Student: The target is the NfeD-like C-terminal domain-containing protein from Mycobacterium.

Target sequence: MSDALAIGCVGKLVVATRGDRGPGEVLVTVRGSKETFLAWSDDPLPKGSMVLVVETRGGRTVVVEPWNE

Starting nanobody, numbered sequentially along the chain: QVQLQESGGGLVQPGGSLRLSCAASGFTSNVLLMSWVRQAPGEGREWVSSINVRNGRPYYADSVKGRFTIARDNVKNTLYLLMDSLKSDDTAVYYCARVDSGEGTYSWGQGTQVTVSS

Modelled complex:
Amino acid sequence: MSDALAIGCVGKLVVATRGDRGPGEVLVTVRGSKETFLAWSDDPLPKGSMVLVVETRGGRTVVVEPWNE
Amino acid sequence: QVQLQESGGGLVQPGGSLRLSCAASGFTSNVLLMSWVRQAPGEGREWVSSINVRNGRPYYADSVKGRFTIARDNVKNTLYLLMDSLKSDDTAVYYCARVDSGEGTYSWGQGTQVTVSS
Repeated sequence: MSDALAIGCVGKLVVATRGDRGPGEVLVTVRGSKETFLAWSDDPLPKGSMVLVVETRGGRTVVVEPWNE
Repeated sequence: QVQLQESGGGLVQPGGSLRLSCAASGFTSNVLLMSWVRQAPGEGREWVSSINVRNGRPYYADSVKGRFTIARDNVKNTLYLLMDSLKSDDTAVYYCARVDSGEGTYSWGQGTQVTVSS
């Protein structure tokens, strides 16, 4: 699945996340091409945050966590 | 050069258990997760589980949560997938994967066959 290929990649939020109240959007480089996914995170993360993709939920939806490097 | 070697697959009855292993070699500085991915006959690849190599936090697909456990032995540089309560729809080739987190380029092993037959 193309969504699974995003797992382990770092991306940047182009739309903020709202924790369990709503997803944001993450721009990720996958196989050298930029792709956008819906992104959920445990805590709200602002637009521009660098994040690590840790799960896929299908439907071009991923789970992310903050990336601190 | 990254090399991944999966092992531990086999034929098992429903409700049974298996432990898969993945020996990893090569340079790992841009790898933040290691993953297990599976492919059933005639299907696309399905993500199963991942582990953060820095802090050890595991992640699981809903289809395997509570039944599978991912673990890493830092001394042996070996990734494990402990599979319990196996079902027939777990039948697949299981691949170990590493990803270059910046470029999104995956490295895969040859896979190991898991067959769960009633």

All structures here, and all verdicts on whether binding rises, falls or holds, are computed rather than measured.

What happens when the binder takes Val99Leu and Glu103Asp together, in CDR3?

Tutor: The mutant ranks lower than the start. Val99 rests against the target's Gly8, while Glu103 forms backbone hydrogen bonds with the target's Arg31 and Gly32. The mutant has no reliably predicted pose, so its contacts are unknown, and this pair alone cannot tell us which mutation is responsible.

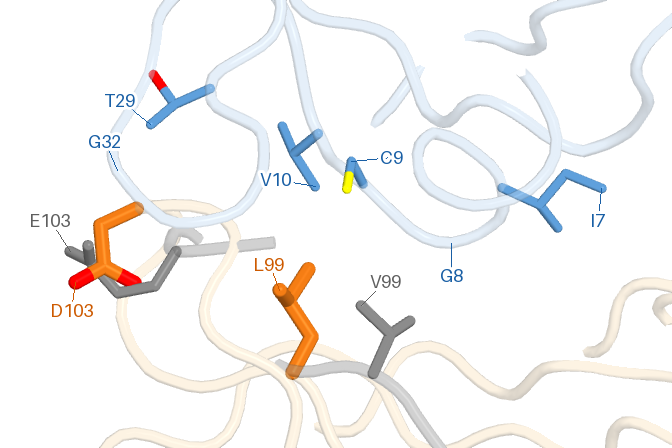
Val99Leu and Glu103Asp, with old side chains in gray, new ones in orange, and target residues, including Gly8 and Gly32, in blue. Each close-up shows one of several predicted models, with close polar atoms joined by dashes; the text goes by what most predictions agree on, which may be fewer bonds.

Student: What about Ser101Ala, in the same loop?

Tutor: It is predicted to destabilize the complex. Ser101 hydrogen-bonds through its side chain to the backbone of the target's Gly8, and through its main chain to the target's Val10. Alanine lacks the hydroxyl, which may be the cost here, though the mutant cannot be placed with confidence.

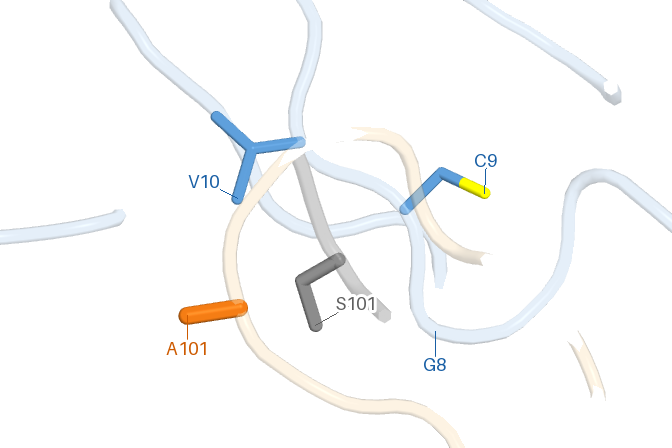
Ser101Ala laid onto the earlier pose, beside target Gly8, Cys9 and Val10.

Student: And Thr105Ser?

Tutor: A predicted loss, so the start remains the incumbent. Thr105, in CDR3, only grazes the target's Arg31. Serine keeps the hydroxyl and drops a methyl group, but with no dependable pose for the mutant, so faint a contact explains little.

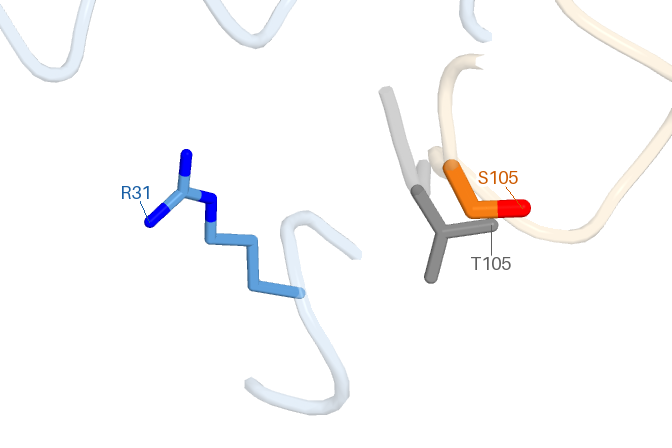
Thr105Ser beside target Arg31.

Student: How does Gly102Tyr fare?

Tutor: It ranks far higher and becomes the incumbent. Glycine at this CDR3 position hardly reaches the target's Thr29, whereas tyrosine lies against the target's Val10 and hydrogen-bonds to its Trp67. The ring probably covers nonpolar surface that glycine leaves bare, and may also steady the loop. Elsewhere, binder Arg54 gains a salt bridge with target Glu69, and binder Arg57 loses its bridge to target Asp42.

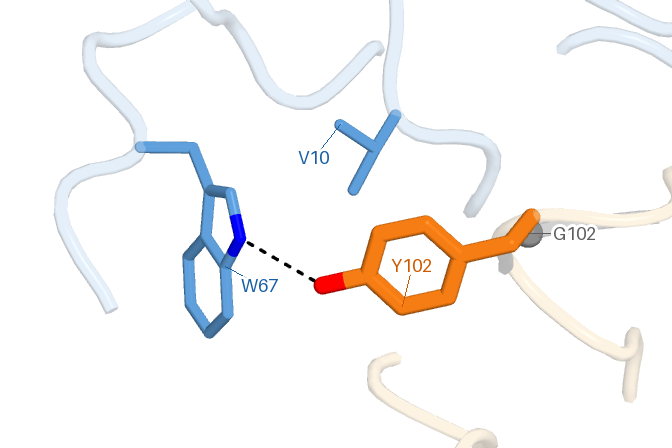
Gly102Tyr with target Val10 and Trp67.

Student: With Tyr102 in place, what do Arg57Tyr and Tyr59His do in CDR2?

Tutor: They bring a large predicted loss. Arg57 forms a salt bridge with the target's Glu65, and Tyr59 hydrogen-bonds to that same glutamate while leaning on target Val54 and Glu55. No trustworthy pose emerges for the mutant. Removing the positive charge and shortening the aromatic side chain could leave Glu65 poorly partnered, but the effects cannot be separated.

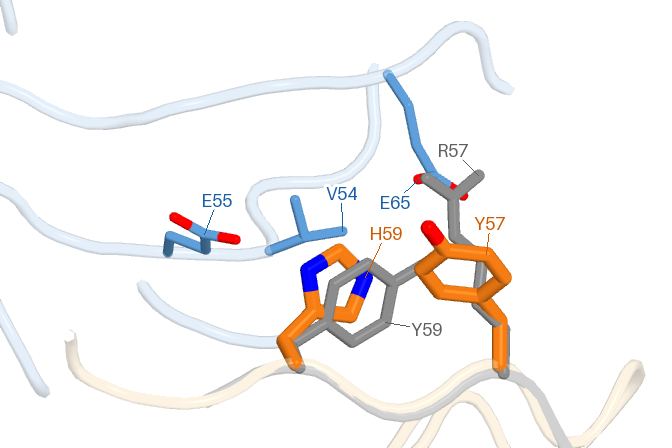
Arg57Tyr and Tyr59His overlaid on the earlier pose, with target Val54, Glu55 and Glu65.

Student: What does Val99Ile do?

Tutor: It ranks below the incumbent. Isoleucine sits against the target's Gly8 just as valine does, so the contacts don't account for the difference. Glycine lets a neighbor come close to the backbone, and there may be little room for an extra carbon.

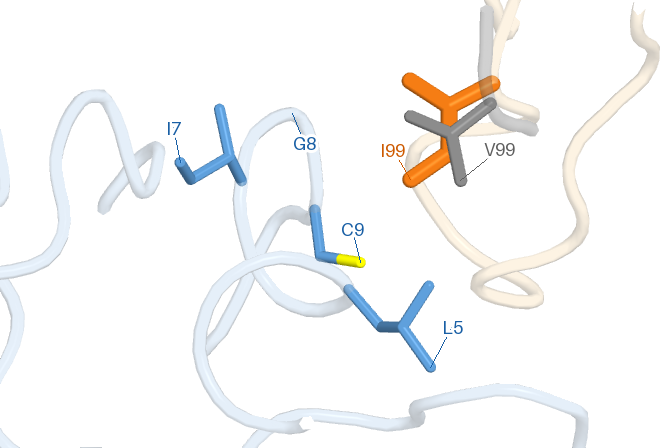
Val99Ile with target Leu5, Ile7, Gly8 and Cys9.

Student: How about Ser35Asp in CDR1 with Arg54Tyr in CDR2?

Tutor: The pair is predicted to destabilize the complex greatly. Ser35 brushes the target's Ile7, while Arg54 lies along target Trp67 and pairs with target Glu69. The mutant's placement is uncertain. Aspartate would put a charge near a hydrophobic residue, and tyrosine cannot keep the salt bridge, so either or both could matter.

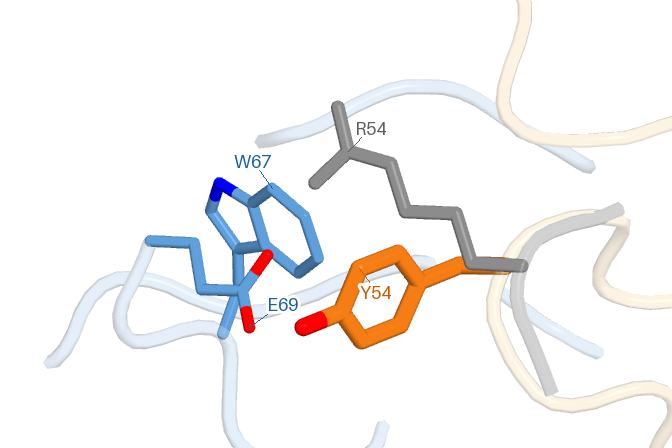
Arg54Tyr laid onto the earlier pose, near target Trp67 and Glu69.

Student: And Asn30Gly with Arg54Lys?

Tutor: That mutant ranks lower. Position 30, in CDR1, has no lasting contact with the target as either residue. Lysine keeps the charge at 54 but not arginine's hold on target Trp67 and Glu69. Arginine's longer reach and flat end may suit that spot, although glycine could also be loosening CDR1.

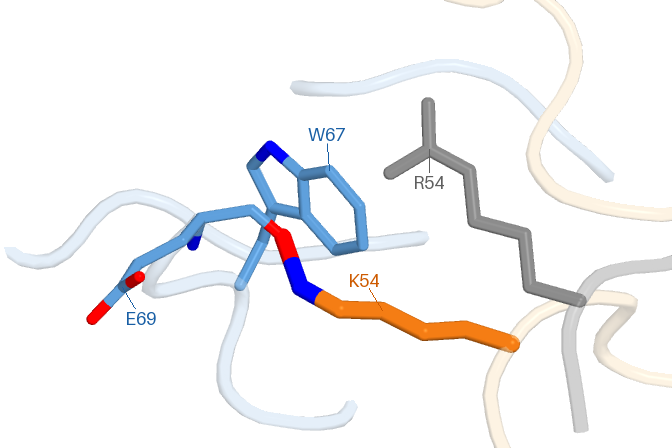
Arg54Lys with target Trp67 and Glu69.

Student: What comes of Asn52Phe?

Tutor: A large predicted loss. In the incumbent, the binder's Asn52, in CDR2, only skims the target's Leu52. A bulky ring may not fit at this small polar position, but that is conjecture, since the mutant has no convincing pose.

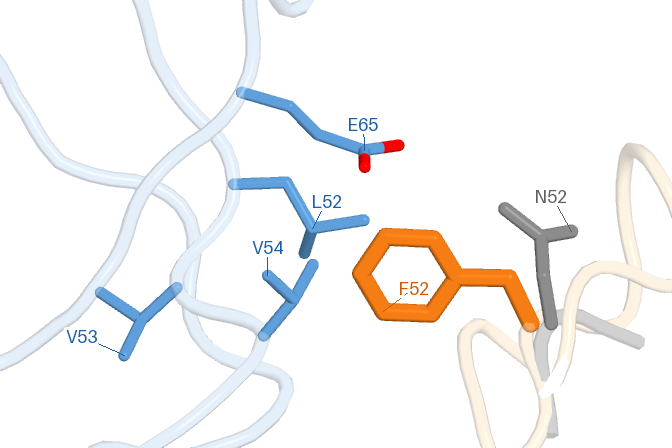
Asn52Phe overlaid on the earlier pose, with target Leu52, Val53, Val54 and Glu65.

Student: What about Ser50Asp, also in CDR2?

Tutor: It is predicted to destabilize the complex. Serine lightly touches the target's Ile7, and aspartate makes similarly faint contact with its Ile7 and Val54. Binder Asn52 gains a hydrogen bond to target Glu65, while binder Arg54 trades its Glu69 salt bridge for a hydrogen bond to the backbone of target Asn68. A carboxylate beside nonpolar side chains plausibly sheds water without finding a partner.

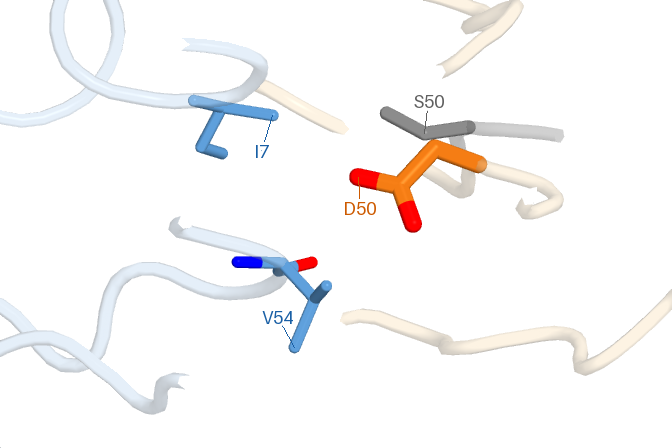
Ser50Asp beside target Ile7 and Val54.

Student: How does Ser101Gly compare with the incumbent?

Tutor: It ranks lower. The main-chain bond to the target's Val10 survives, but the hydroxyl's bond to its Gly8 is gone, and binder Arg54 again swaps target Glu69 for the Asn68 backbone. The missing bond and a floppier loop are both possible causes.

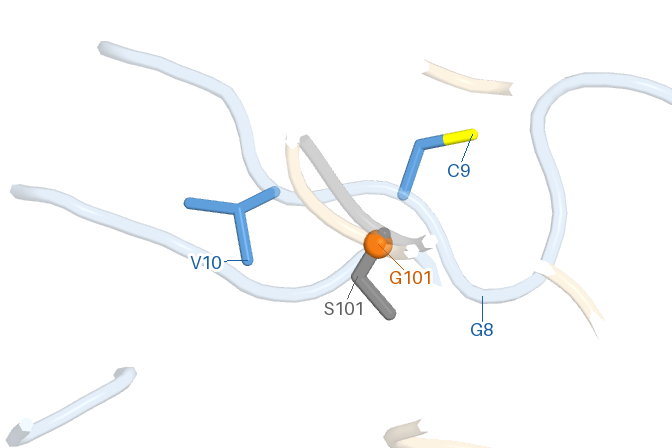
Ser101Gly with target Gly8, Cys9 and Val10.

Student: And Val99Leu on its own?

Tutor: It ranks far lower. Valine's fit against the target's Gly8 gives way to a complex with no well-defined arrangement. Since isoleucine also loses ground, the likely reading is a tight space that suits valine and tolerates leucine, which branches farther out, least.

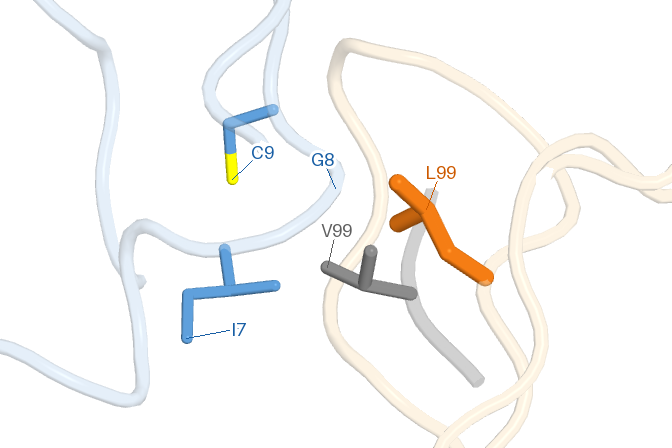
Val99Leu laid onto the earlier pose, with target Ile7, Gly8 and Cys9.

Student: What happens with Ser101Val?

Tutor: The predicted loss is large. Valine keeps the backbone bond to the target's Val10 and adds packing against it, but gives up the bond to target Gly8. Meanwhile binder Tyr102 loses its own packing on Val10, which suggests that the branched side chain crowds its neighbor out. A new contact can come at another's expense.

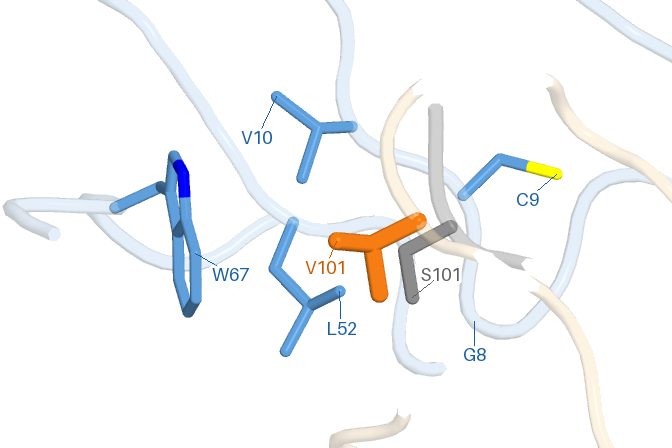
Ser101Val among target residues including Gly8, Val10 and Trp67.

Student: What about Leu32Ala, in CDR1?

Tutor: It is predicted to stabilize the complex, and Ala32 joins Tyr102 in the incumbent. Alanine still meets the target's Leu52 and Trp67, as leucine does. Binder Arg54 gains a hydrogen bond to the backbone of target Asn68, and binder Tyr59 stops packing against target Glu55. Perhaps the smaller side chain lets the surfaces settle more comfortably, though the contacts offer no clear reason.

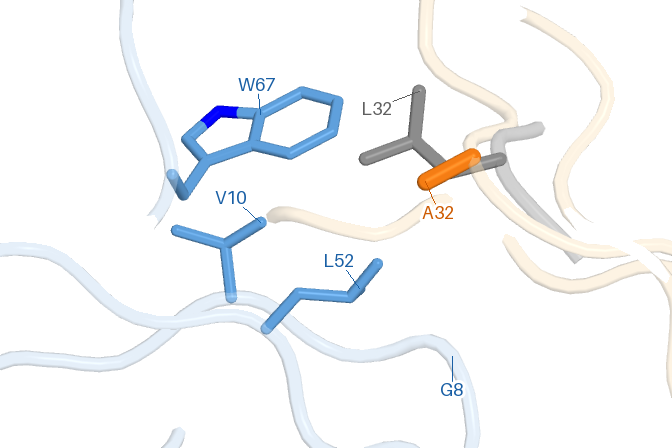
Leu32Ala with target Gly8, Val10, Leu52 and Trp67.

Student: On that background, how do Ser101Ala and Thr105Ile do together?

Tutor: They give a predicted gain, and both are carried forward. Ala101 keeps the backbone bond to target Val10 and loses the bond to target Gly8. Thr105 has no persistent contact at this stage, whereas Ile105 rests on the target's Arg31, whose side chain has a nonpolar stretch that could suit it. Ser101Ala alone ranks lower in the starting design, so it is tempting to credit isoleucine, but the background has changed and Thr105Ile is not tested alone.

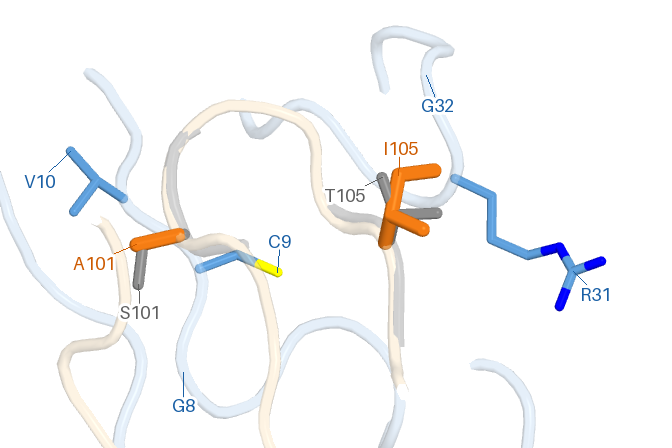
Ser101Ala and Thr105Ile, with target residues including Gly8, Val10 and Arg31.

Student: What does Leu33Ser do?

Tutor: It is predicted to destabilize the complex severely. Leu33, in CDR1, nestles against the target's Ile7, Gly8 and Leu52, and the serine mutant cannot be positioned reliably. A small polar side chain presumably leaves this hydrophobic patch uncovered.

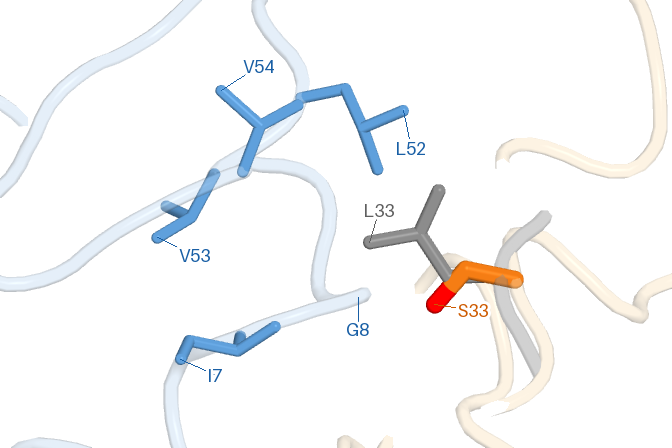
Leu33Ser overlaid on the earlier pose, with target residues including Ile7, Gly8 and Leu52.

Student: Which design ranks highest overall?

Tutor: The one carrying Leu32Ala, Ser101Ala, Gly102Tyr and Thr105Ile. It ranks far higher than the start, and its interface is predicted with confidence.

Its sequence: QVQLQESGGGLVQPGGSLRLSCAASGFTSNVALMSWVRQAPGEGREWVSSINVRNGRPYYADSVKGRFTIARDNVKNTLYLLMDSLKSDDTAVYYCARVDAYEGIYSWGQGTQVTVSS

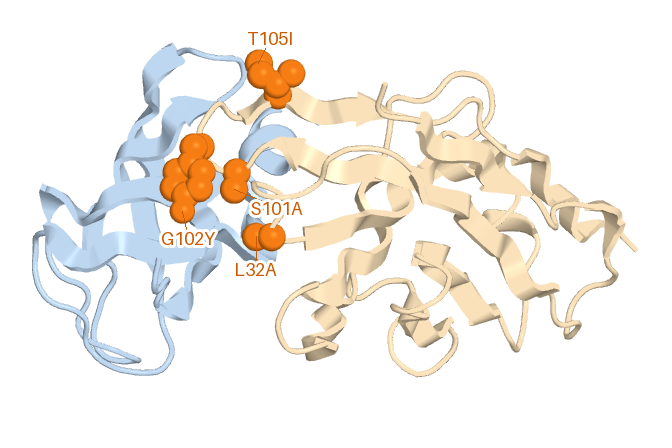
The whole final complex, with the target in pale blue, the binder in pale orange and the side chains that differ from the start as orange spheres.

Student: So what does this target want from a binder?

Tutor: The predictions favor a CDR3 that pairs with the target's backbone, with binder positions 101, 103 and 104 bonding to target Val10, Gly32 and Arg31 respectively. They strongly favor tyrosine over glycine at 102, where the ring ends up against target Val10, Trp67 and Glu69. Position 101 does best small, as serine, or as alanine when accompanied by Ile105.

They also favor closely fitted nonpolar contacts: binder Leu33 on target Ile7, Gly8 and Leu52, compact Val99 on Gly8, and small Ala32 on target Leu52 and Trp67. The binder's Trp47 and Tyr106 cover target Ile7 and Leu5, though no mutant tests them. In CDR2, the preferred design keeps Arg57 and Tyr59 as charged and hydrogen-bonding partners for target Glu65, with Arg54 along target Trp67 and bonded to the Asn68 backbone.

The predictions argue against extra bulk at binder positions 52 and 99, valine or glycine at 101, serine at 33 or 105, and a negative charge at 50, beside the target's hydrophobic patch.